# Fitting a nanobody to a patch of proline and glycine

How does a binder grip a surface that offers so few large side chains? The site considered here, on the UPF0235 protein EKK62_07120 from Actinomycetota, is mostly loop and is rich in proline, glycine and alanine. Such a surface mixes small nonpolar patches with polar backbone, and a partner has to make up for whatever water it displaces.

Target sequence: MSLTLAVHVRPGGRRDAIDGTFDGALAVRVSAPPVDGRANEAVRRLLADAFGVARSAVTIVGGHGARRKRVEIDGDEAGLRARLAELADPAG

Starting nanobody (VHH) sequence: QVQLQESGGGLVQPGGSLRLSCIASGRTSSIYLVGWFRQVPGKERTFVSGITLDDGITYYVNSVKGRFTISRDRAKNTVYLQMNSLKPEDTAVYYCAALDDETDKRYWGQGTQVTVSS

Residues are numbered sequentially along each chain, with no antibody numbering scheme. Every structure and binding verdict here comes from computation, not from experiment.

Each trial makes one substitution in the current lead, the best design up to that point, and is judged against it. The first lead is the starting nanobody, which cannot be placed on the target with confidence.

## 1. I57W

What happens when isoleucine 57, in the binder's CDR2 loop, becomes tryptophan?

Prediction: The variant is expected to be a weaker binder. Tryptophan offers more nonpolar surface, but neither design has a reliable placement, so contacts cannot explain the result. I57 stays.

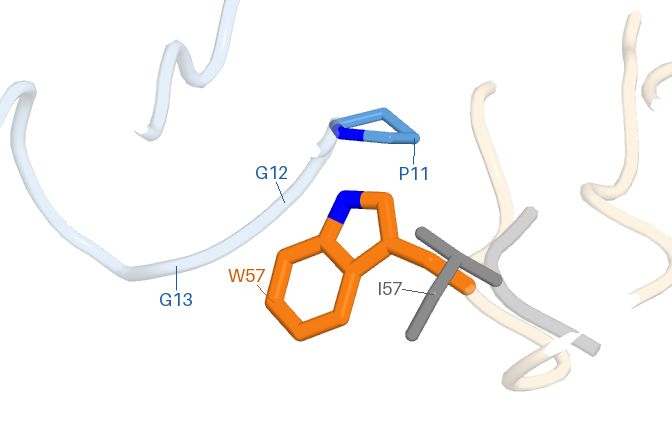
I57W near target P11, G12 and G13, with the old side chain in gray, the new one in orange and target residues in blue. The close-ups each come from a single predicted structure, whose polar contacts are dashed; the text goes by what most predictions agree on, which may be fewer bonds.

## 2. D101R

How does the binder respond to D101R, a charge reversal in CDR3?

Prediction: It is predicted to bind worse. A short acid gives way to a long, positive side chain. With the binding mode uncertain before and after, there is no particular interaction to blame, and the aspartate is kept.

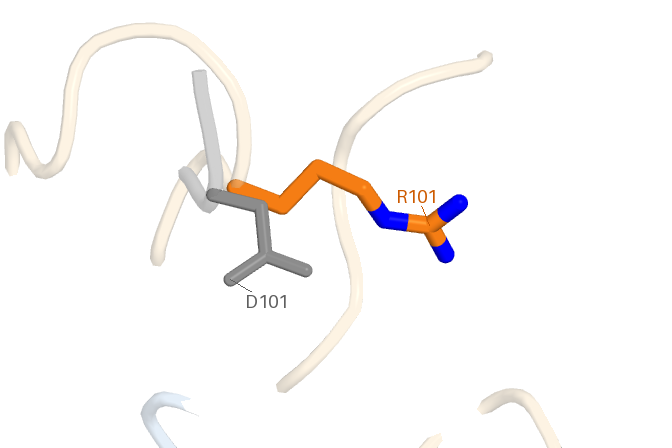
D101R, with the old binder laid onto the new pose and no target residue near enough to draw.

## 3. D104G

What does removing a CDR3 side chain through D104G do?

Prediction: This substitution is predicted to be harmful. Glycine takes away a carboxylate and gives the backbone more freedom. Either could matter, but both models are too uncertain to say which. The current lead is unchanged.

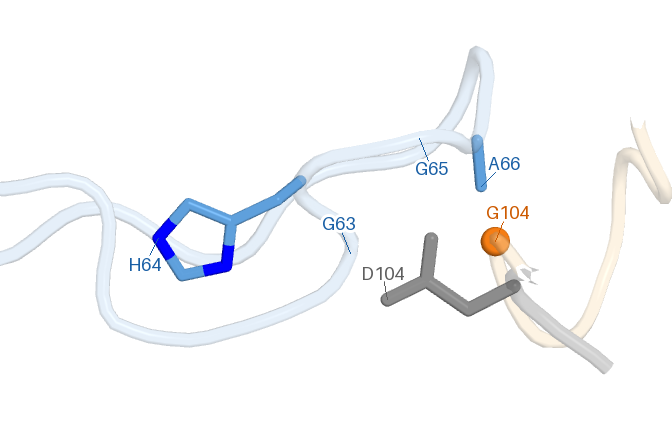
D104G beside target G63, H64, G65 and A66.

## 4. R106Y

Does R106Y, which trades a positive charge in CDR3 for an aromatic ring, make a difference?

Prediction: By the score, the variant is inferior. Like the starting design, it has no convincing position on the target, which leaves the cause open. R106 remains.

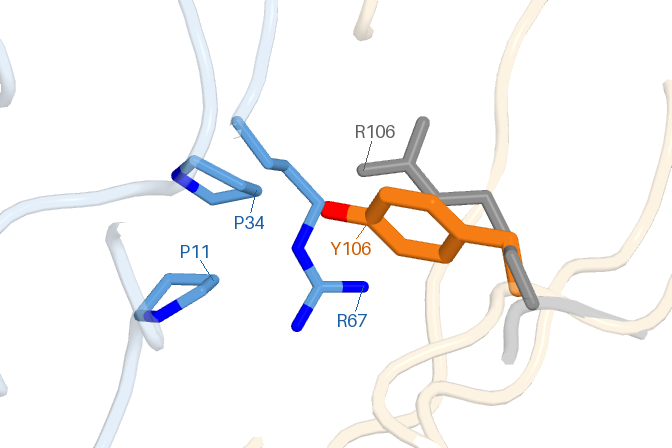
R106Y with target P11, P34 and R67, the old binder superimposed on the new pose.

## 5. D100L

What if D100L puts a hydrophobic residue in place of another CDR3 acid?

Prediction: Weaker binding is expected. Leucine branches much as aspartate does but carries no charge. The complex is still poorly defined, so the role of this position is unknown, and the substitution is dropped.

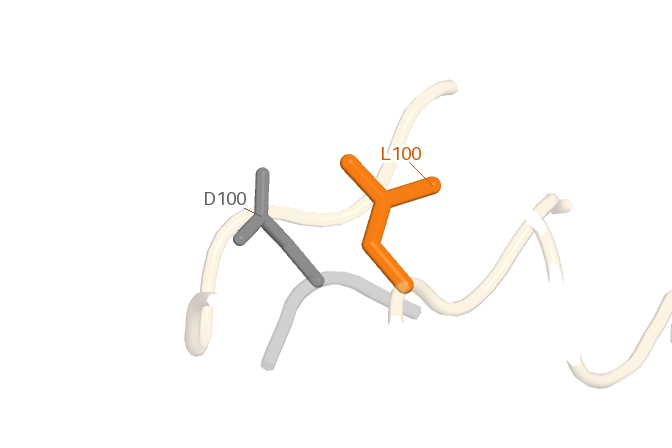
D100L, with no target residue close enough to be shown.

## 6. Y32M

In CDR1, how does the flexible methionine of Y32M compare with tyrosine?

Prediction: The exchange is predicted to be damaging. It removes both a rigid ring and a hydroxyl, though neither model is dependable enough to show what they might touch. The current lead keeps Y32.

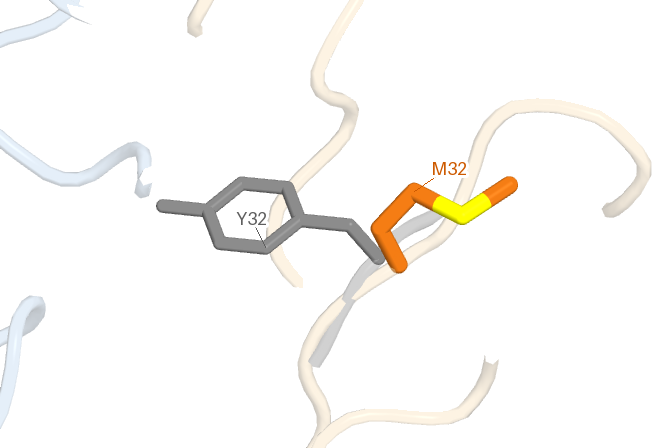
Y32M, with the old binder overlaid on the new pose and no target residue within drawing range.

## 7. R106I

Back in CDR3, what comes of R106I, from arginine to a branched hydrocarbon?

Prediction: It is predicted to be harmless, with no real gain. Arginine therefore seems dispensable in this background, and lost charge alone is unlikely to explain the tyrosine result. The placement is still uncertain, and the starting design remains the current lead.

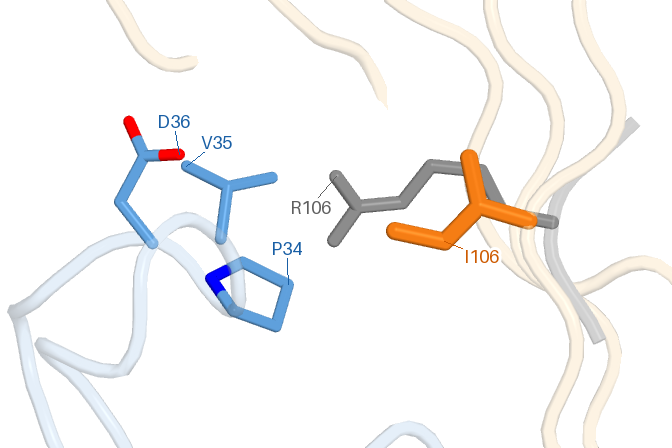
R106I alongside target P34, V35 and D36.

## 8. Y32L

How does leucine fare in CDR1, with Y32L?

Prediction: This variant is predicted to bind worse and is set aside. Methionine and leucine both fall short of tyrosine, suggesting that hydrophobicity alone is not enough here. There is no trustworthy complex against which to check that inference.

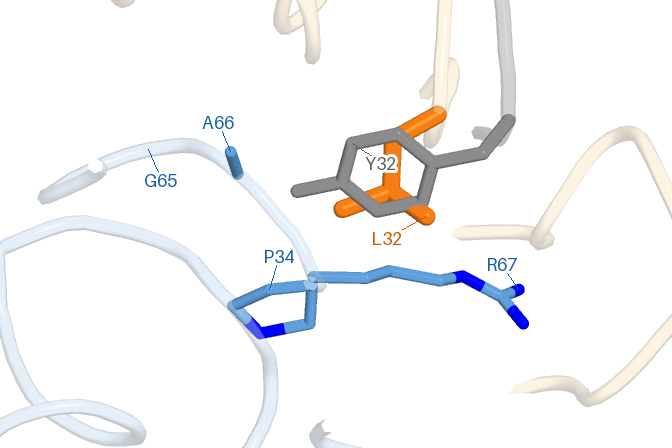
Y32L with target P34, G65, A66 and R67.

## 9. Y59W

What follows when Y59W enlarges an aromatic side chain in CDR2?

Prediction: The design is expected to be a stronger binder. For the first time, the nanobody takes up a well-defined position. Its W59 lies against target P11, A32, P33 and P34, and forms a hydrogen bond to the backbone of target S31.

Tryptophan plausibly suits this patch because its broad indole face can cover proline rings while its NH can donate to a backbone carbonyl. Y59W is carried forward in the new current lead.

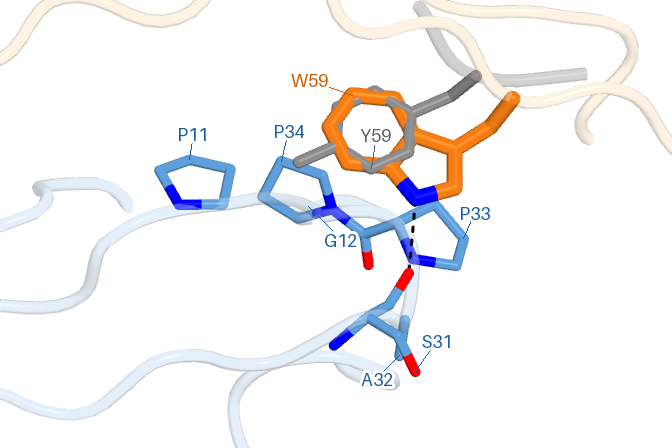
Y59W among target P11, G12, S31, A32, P33 and P34.

## 10. I57W

With W59 in place, what does the nearby CDR2 substitution I57W do?

Prediction: It is predicted to be tolerated, scoring about level with the current lead. Isoleucine only grazes target P11 and G12, whereas tryptophan rests on G12 and G13. Binder Y32 also gains contact with target P11, and binder W59 with G12.

These additions bring no clear benefit, perhaps because a glycine stretch offers little surface for burying a large ring. I57 is retained.

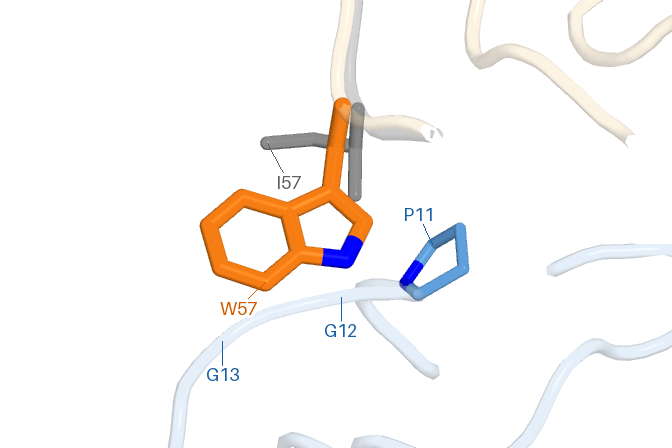
I57W next to target P11, G12 and G13.

## 11. L99W

How does CDR3 take to the larger side chain of L99W?

Prediction: The substitution is predicted to be helpful. Leucine touches target V35, and tryptophan keeps that contact while also reaching G65. These target residues belong to separate loop segments, so the larger ring may help by spanning them. L99W joins Y59W in the current lead.

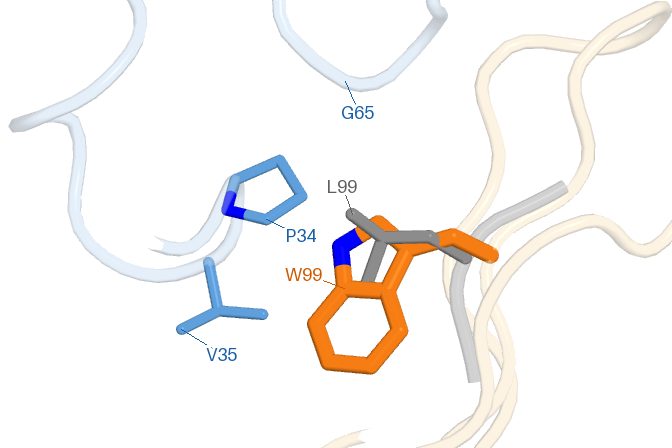
L99W with target P34, V35 and G65.

## 12. D104L

What is the effect of D104L, which swaps a CDR3 carboxylate for a nonpolar group?

Prediction: The variant is predicted to bind far worse. In the current lead, D104 sits against target G63 and G65 and hydrogen-bonds to the backbone of H64, G65 and A66. With leucine, the nanobody can no longer be placed reliably.

A run of backbone NH groups can cradle a carboxylate, and leucine cannot accept their hydrogen bonds. That likely explains the loss, and it is consistent with the earlier setback for glycine. D104 stays.

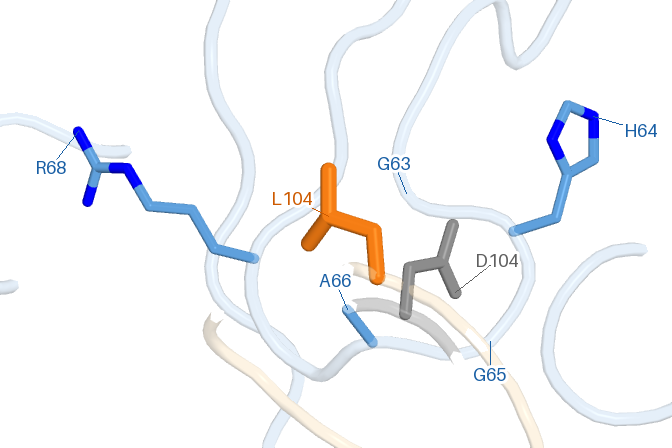
D104L beside target G63, H64, G65, A66 and R68.

## 13. L33F

What happens when L33F brings an aromatic ring to this CDR1 position?

Prediction: A much stronger binder is expected. Leucine contacts target P34, while phenylalanine covers both P34 and V35. The effect also extends to binder W99, which now lies against target P34 and hydrogen-bonds to its backbone.

The flat ring probably fits the proline and valine surface more closely and helps W99 settle, although the two contributions cannot be separated. The current lead now carries L33F, Y59W and L99W.

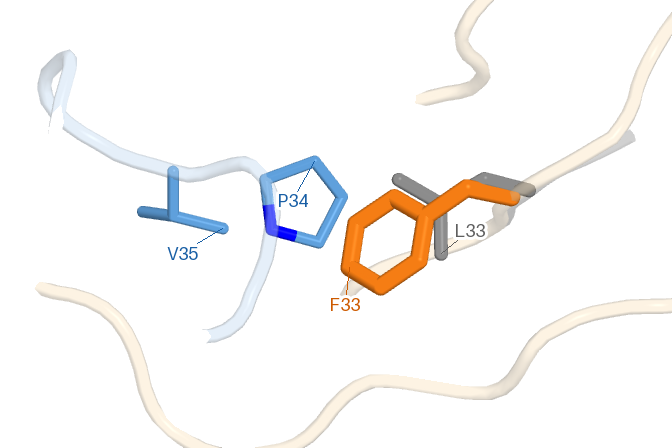
L33F with target P34 and V35.

## 14. T52G

How does the design respond when T52G removes a small CDR2 side chain?

Prediction: It is inferior by the score. Threonine meets target P11, whereas glycine makes no consistent contact with the target. Elsewhere, binder Y32 picks up target G65 and binder I57 picks up P11, but the framework residue F47 loses target P33.

The new contacts apparently fail to make up for those lost, and glycine may also loosen the loop. T52 is kept.

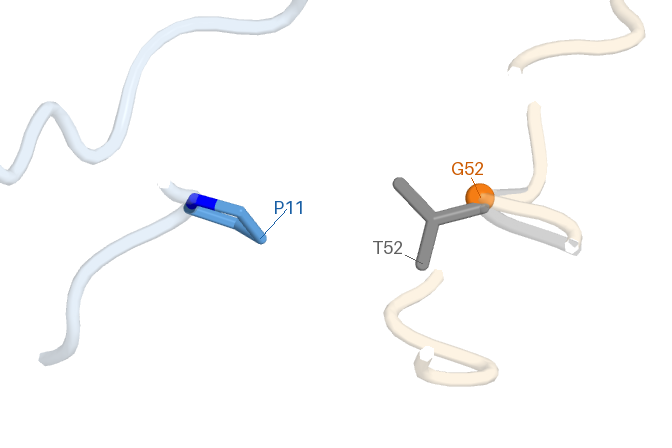
T52G beside target P11.

## 15. I57W

Now that F33 and W99 are present, how does I57W in CDR2 fare?

Prediction: The variant is expected to bind about as well as the current lead. A light touch on target P11 and G12 again gives way to contact with G12 and G13. Binder D104 gains contact with target A66, while binder F47 loses P33.

The gains and losses may simply cancel. Tryptophan here shows no predicted advantage in any background tried, so isoleucine stays.

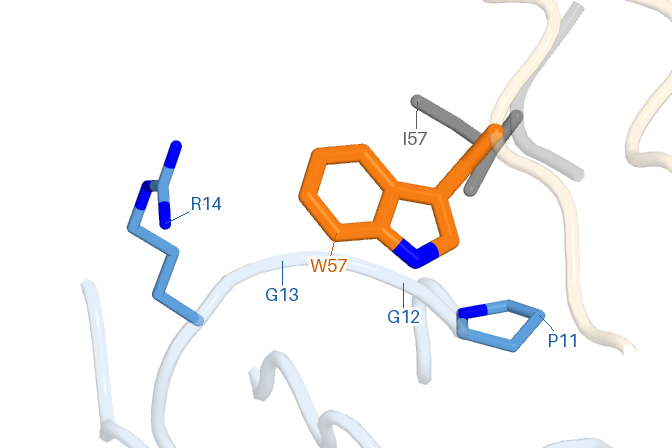
I57W near target P11, G12, G13 and R14.

## 16. Y32K

What does a positive charge in CDR1, introduced by Y32K, do?

Prediction: It is predicted to be severely damaging. Tyrosine hydrogen-bonds to the backbone of target G65 and leans against R67. With lysine, the model loses its well-defined binding mode.

Repulsion from target R67 may contribute. However, uncharged methionine and leucine also score worse in the starting background, so loss of the ring and its hydroxyl is the more general explanation to suspect. Y32 remains.

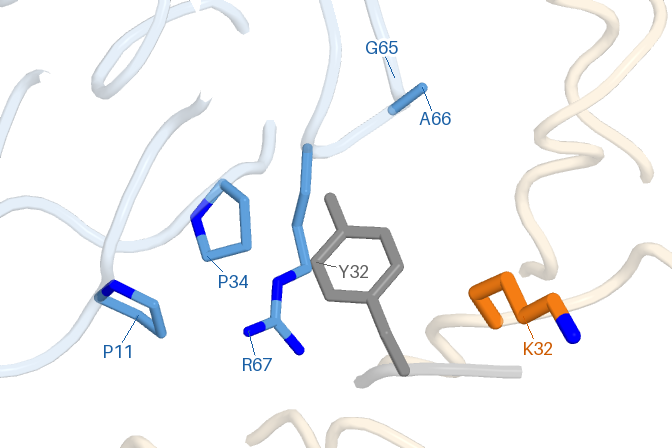
Y32K with target P11, P34, G65, A66 and R67.

## 17. W59Y

What if W59Y restores the original CDR2 tyrosine while F33 and W99 stay?

Prediction: The reversion is predicted to be harmful. Tyrosine keeps the hydrogen bond to the backbone of target S31, adds one to that of G12 and still touches A32 and P33. It gives up tryptophan's contacts with P11 and P34, and binder F47 loses P33.

Covering the prolines thus seems to be worth more than the added hydrogen bond. The current lead keeps W59.

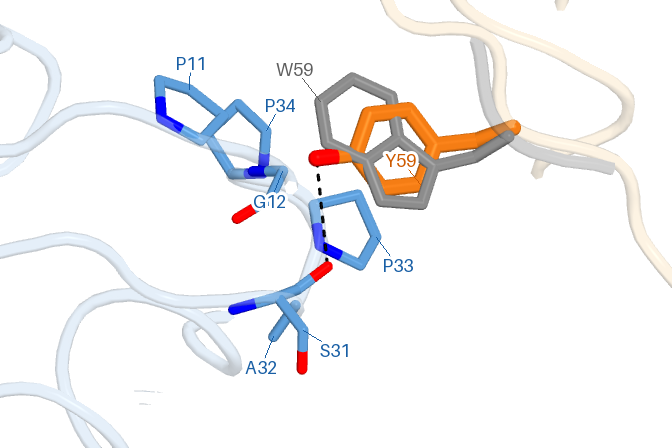
W59Y among target P11, G12, S31, A32, P33 and P34.

## 18. F33I

How does isoleucine compare with phenylalanine in CDR1, with F33I?

Prediction: A far weaker binder is expected. The ring that covers target P34 and V35 is gone, and the complex becomes uncertain. Leucine supports a defined complex in this same background, so the missing ring is probably only part of the story. Isoleucine branches closer to the backbone and may fit poorly as a result. F33 is retained.

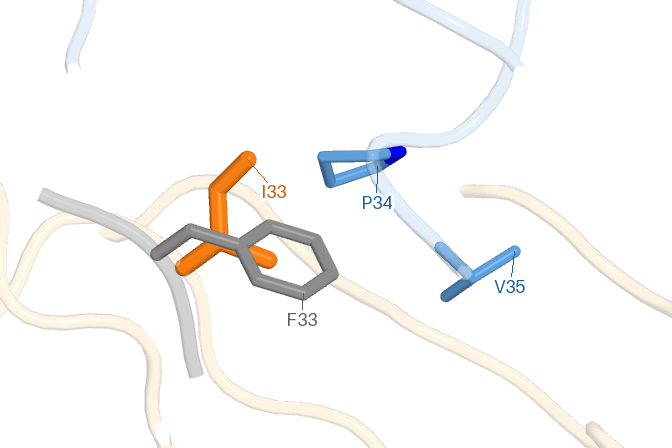
F33I next to target P34 and V35.

## What this target wants from a binder

The best design overall comes from trial 13 and combines L33F, Y59W and L99W. It has a confidently modelled interface and is predicted to bind far better than the starting nanobody.

Final sequence: QVQLQESGGGLVQPGGSLRLSCIASGRTSSIYFVGWFRQVPGKERTFVSGITLDDGITWYVNSVKGRFTISRDRAKNTVYLQMNSLKPEDTAVYYCAAWDDETDKRYWGQGTQVTVSS

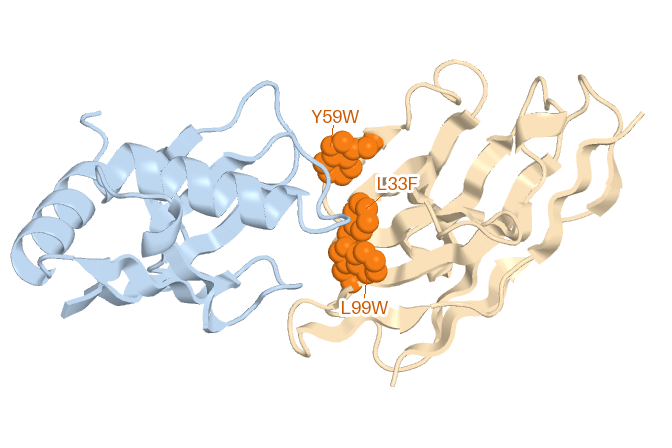
The whole final complex, with the target in pale blue, the binder in pale orange and side chains that differ from the start as orange spheres.

Over the target's prolines and valine, the predictions favor broad aromatic side chains. Binder W59 covers target P11 and A32 through P34, F33 covers P34 and V35, and W99 meets P34. Both tryptophans also hydrogen-bond to the target backbone. Binder T52 adds a small contact with P11, while framework F37 and F47, neither of them varied, lie against V35.

Along the target loop from G63 to R67, the predictions favor polar partners. Binder D104 supplies a carboxylate for the backbone, and Y32 offers a ring for R67 along with a hydrogen bond to G65. Binder D54 and D101 form salt bridges with R67, although D54 is untested and D101 is varied only in the uncertain starting complex.

The predictions argue against removing the acid at binder position 104, placing a positive charge at 32 or 101, stripping the side chain from 52, or shrinking the aromatics at 33, 59 and 99. Extra bulk at 57 earns no predicted gain. In these models, large rings do best where they can lie on proline and valine, with hydrogen-bonding groups kept facing the target's exposed backbone.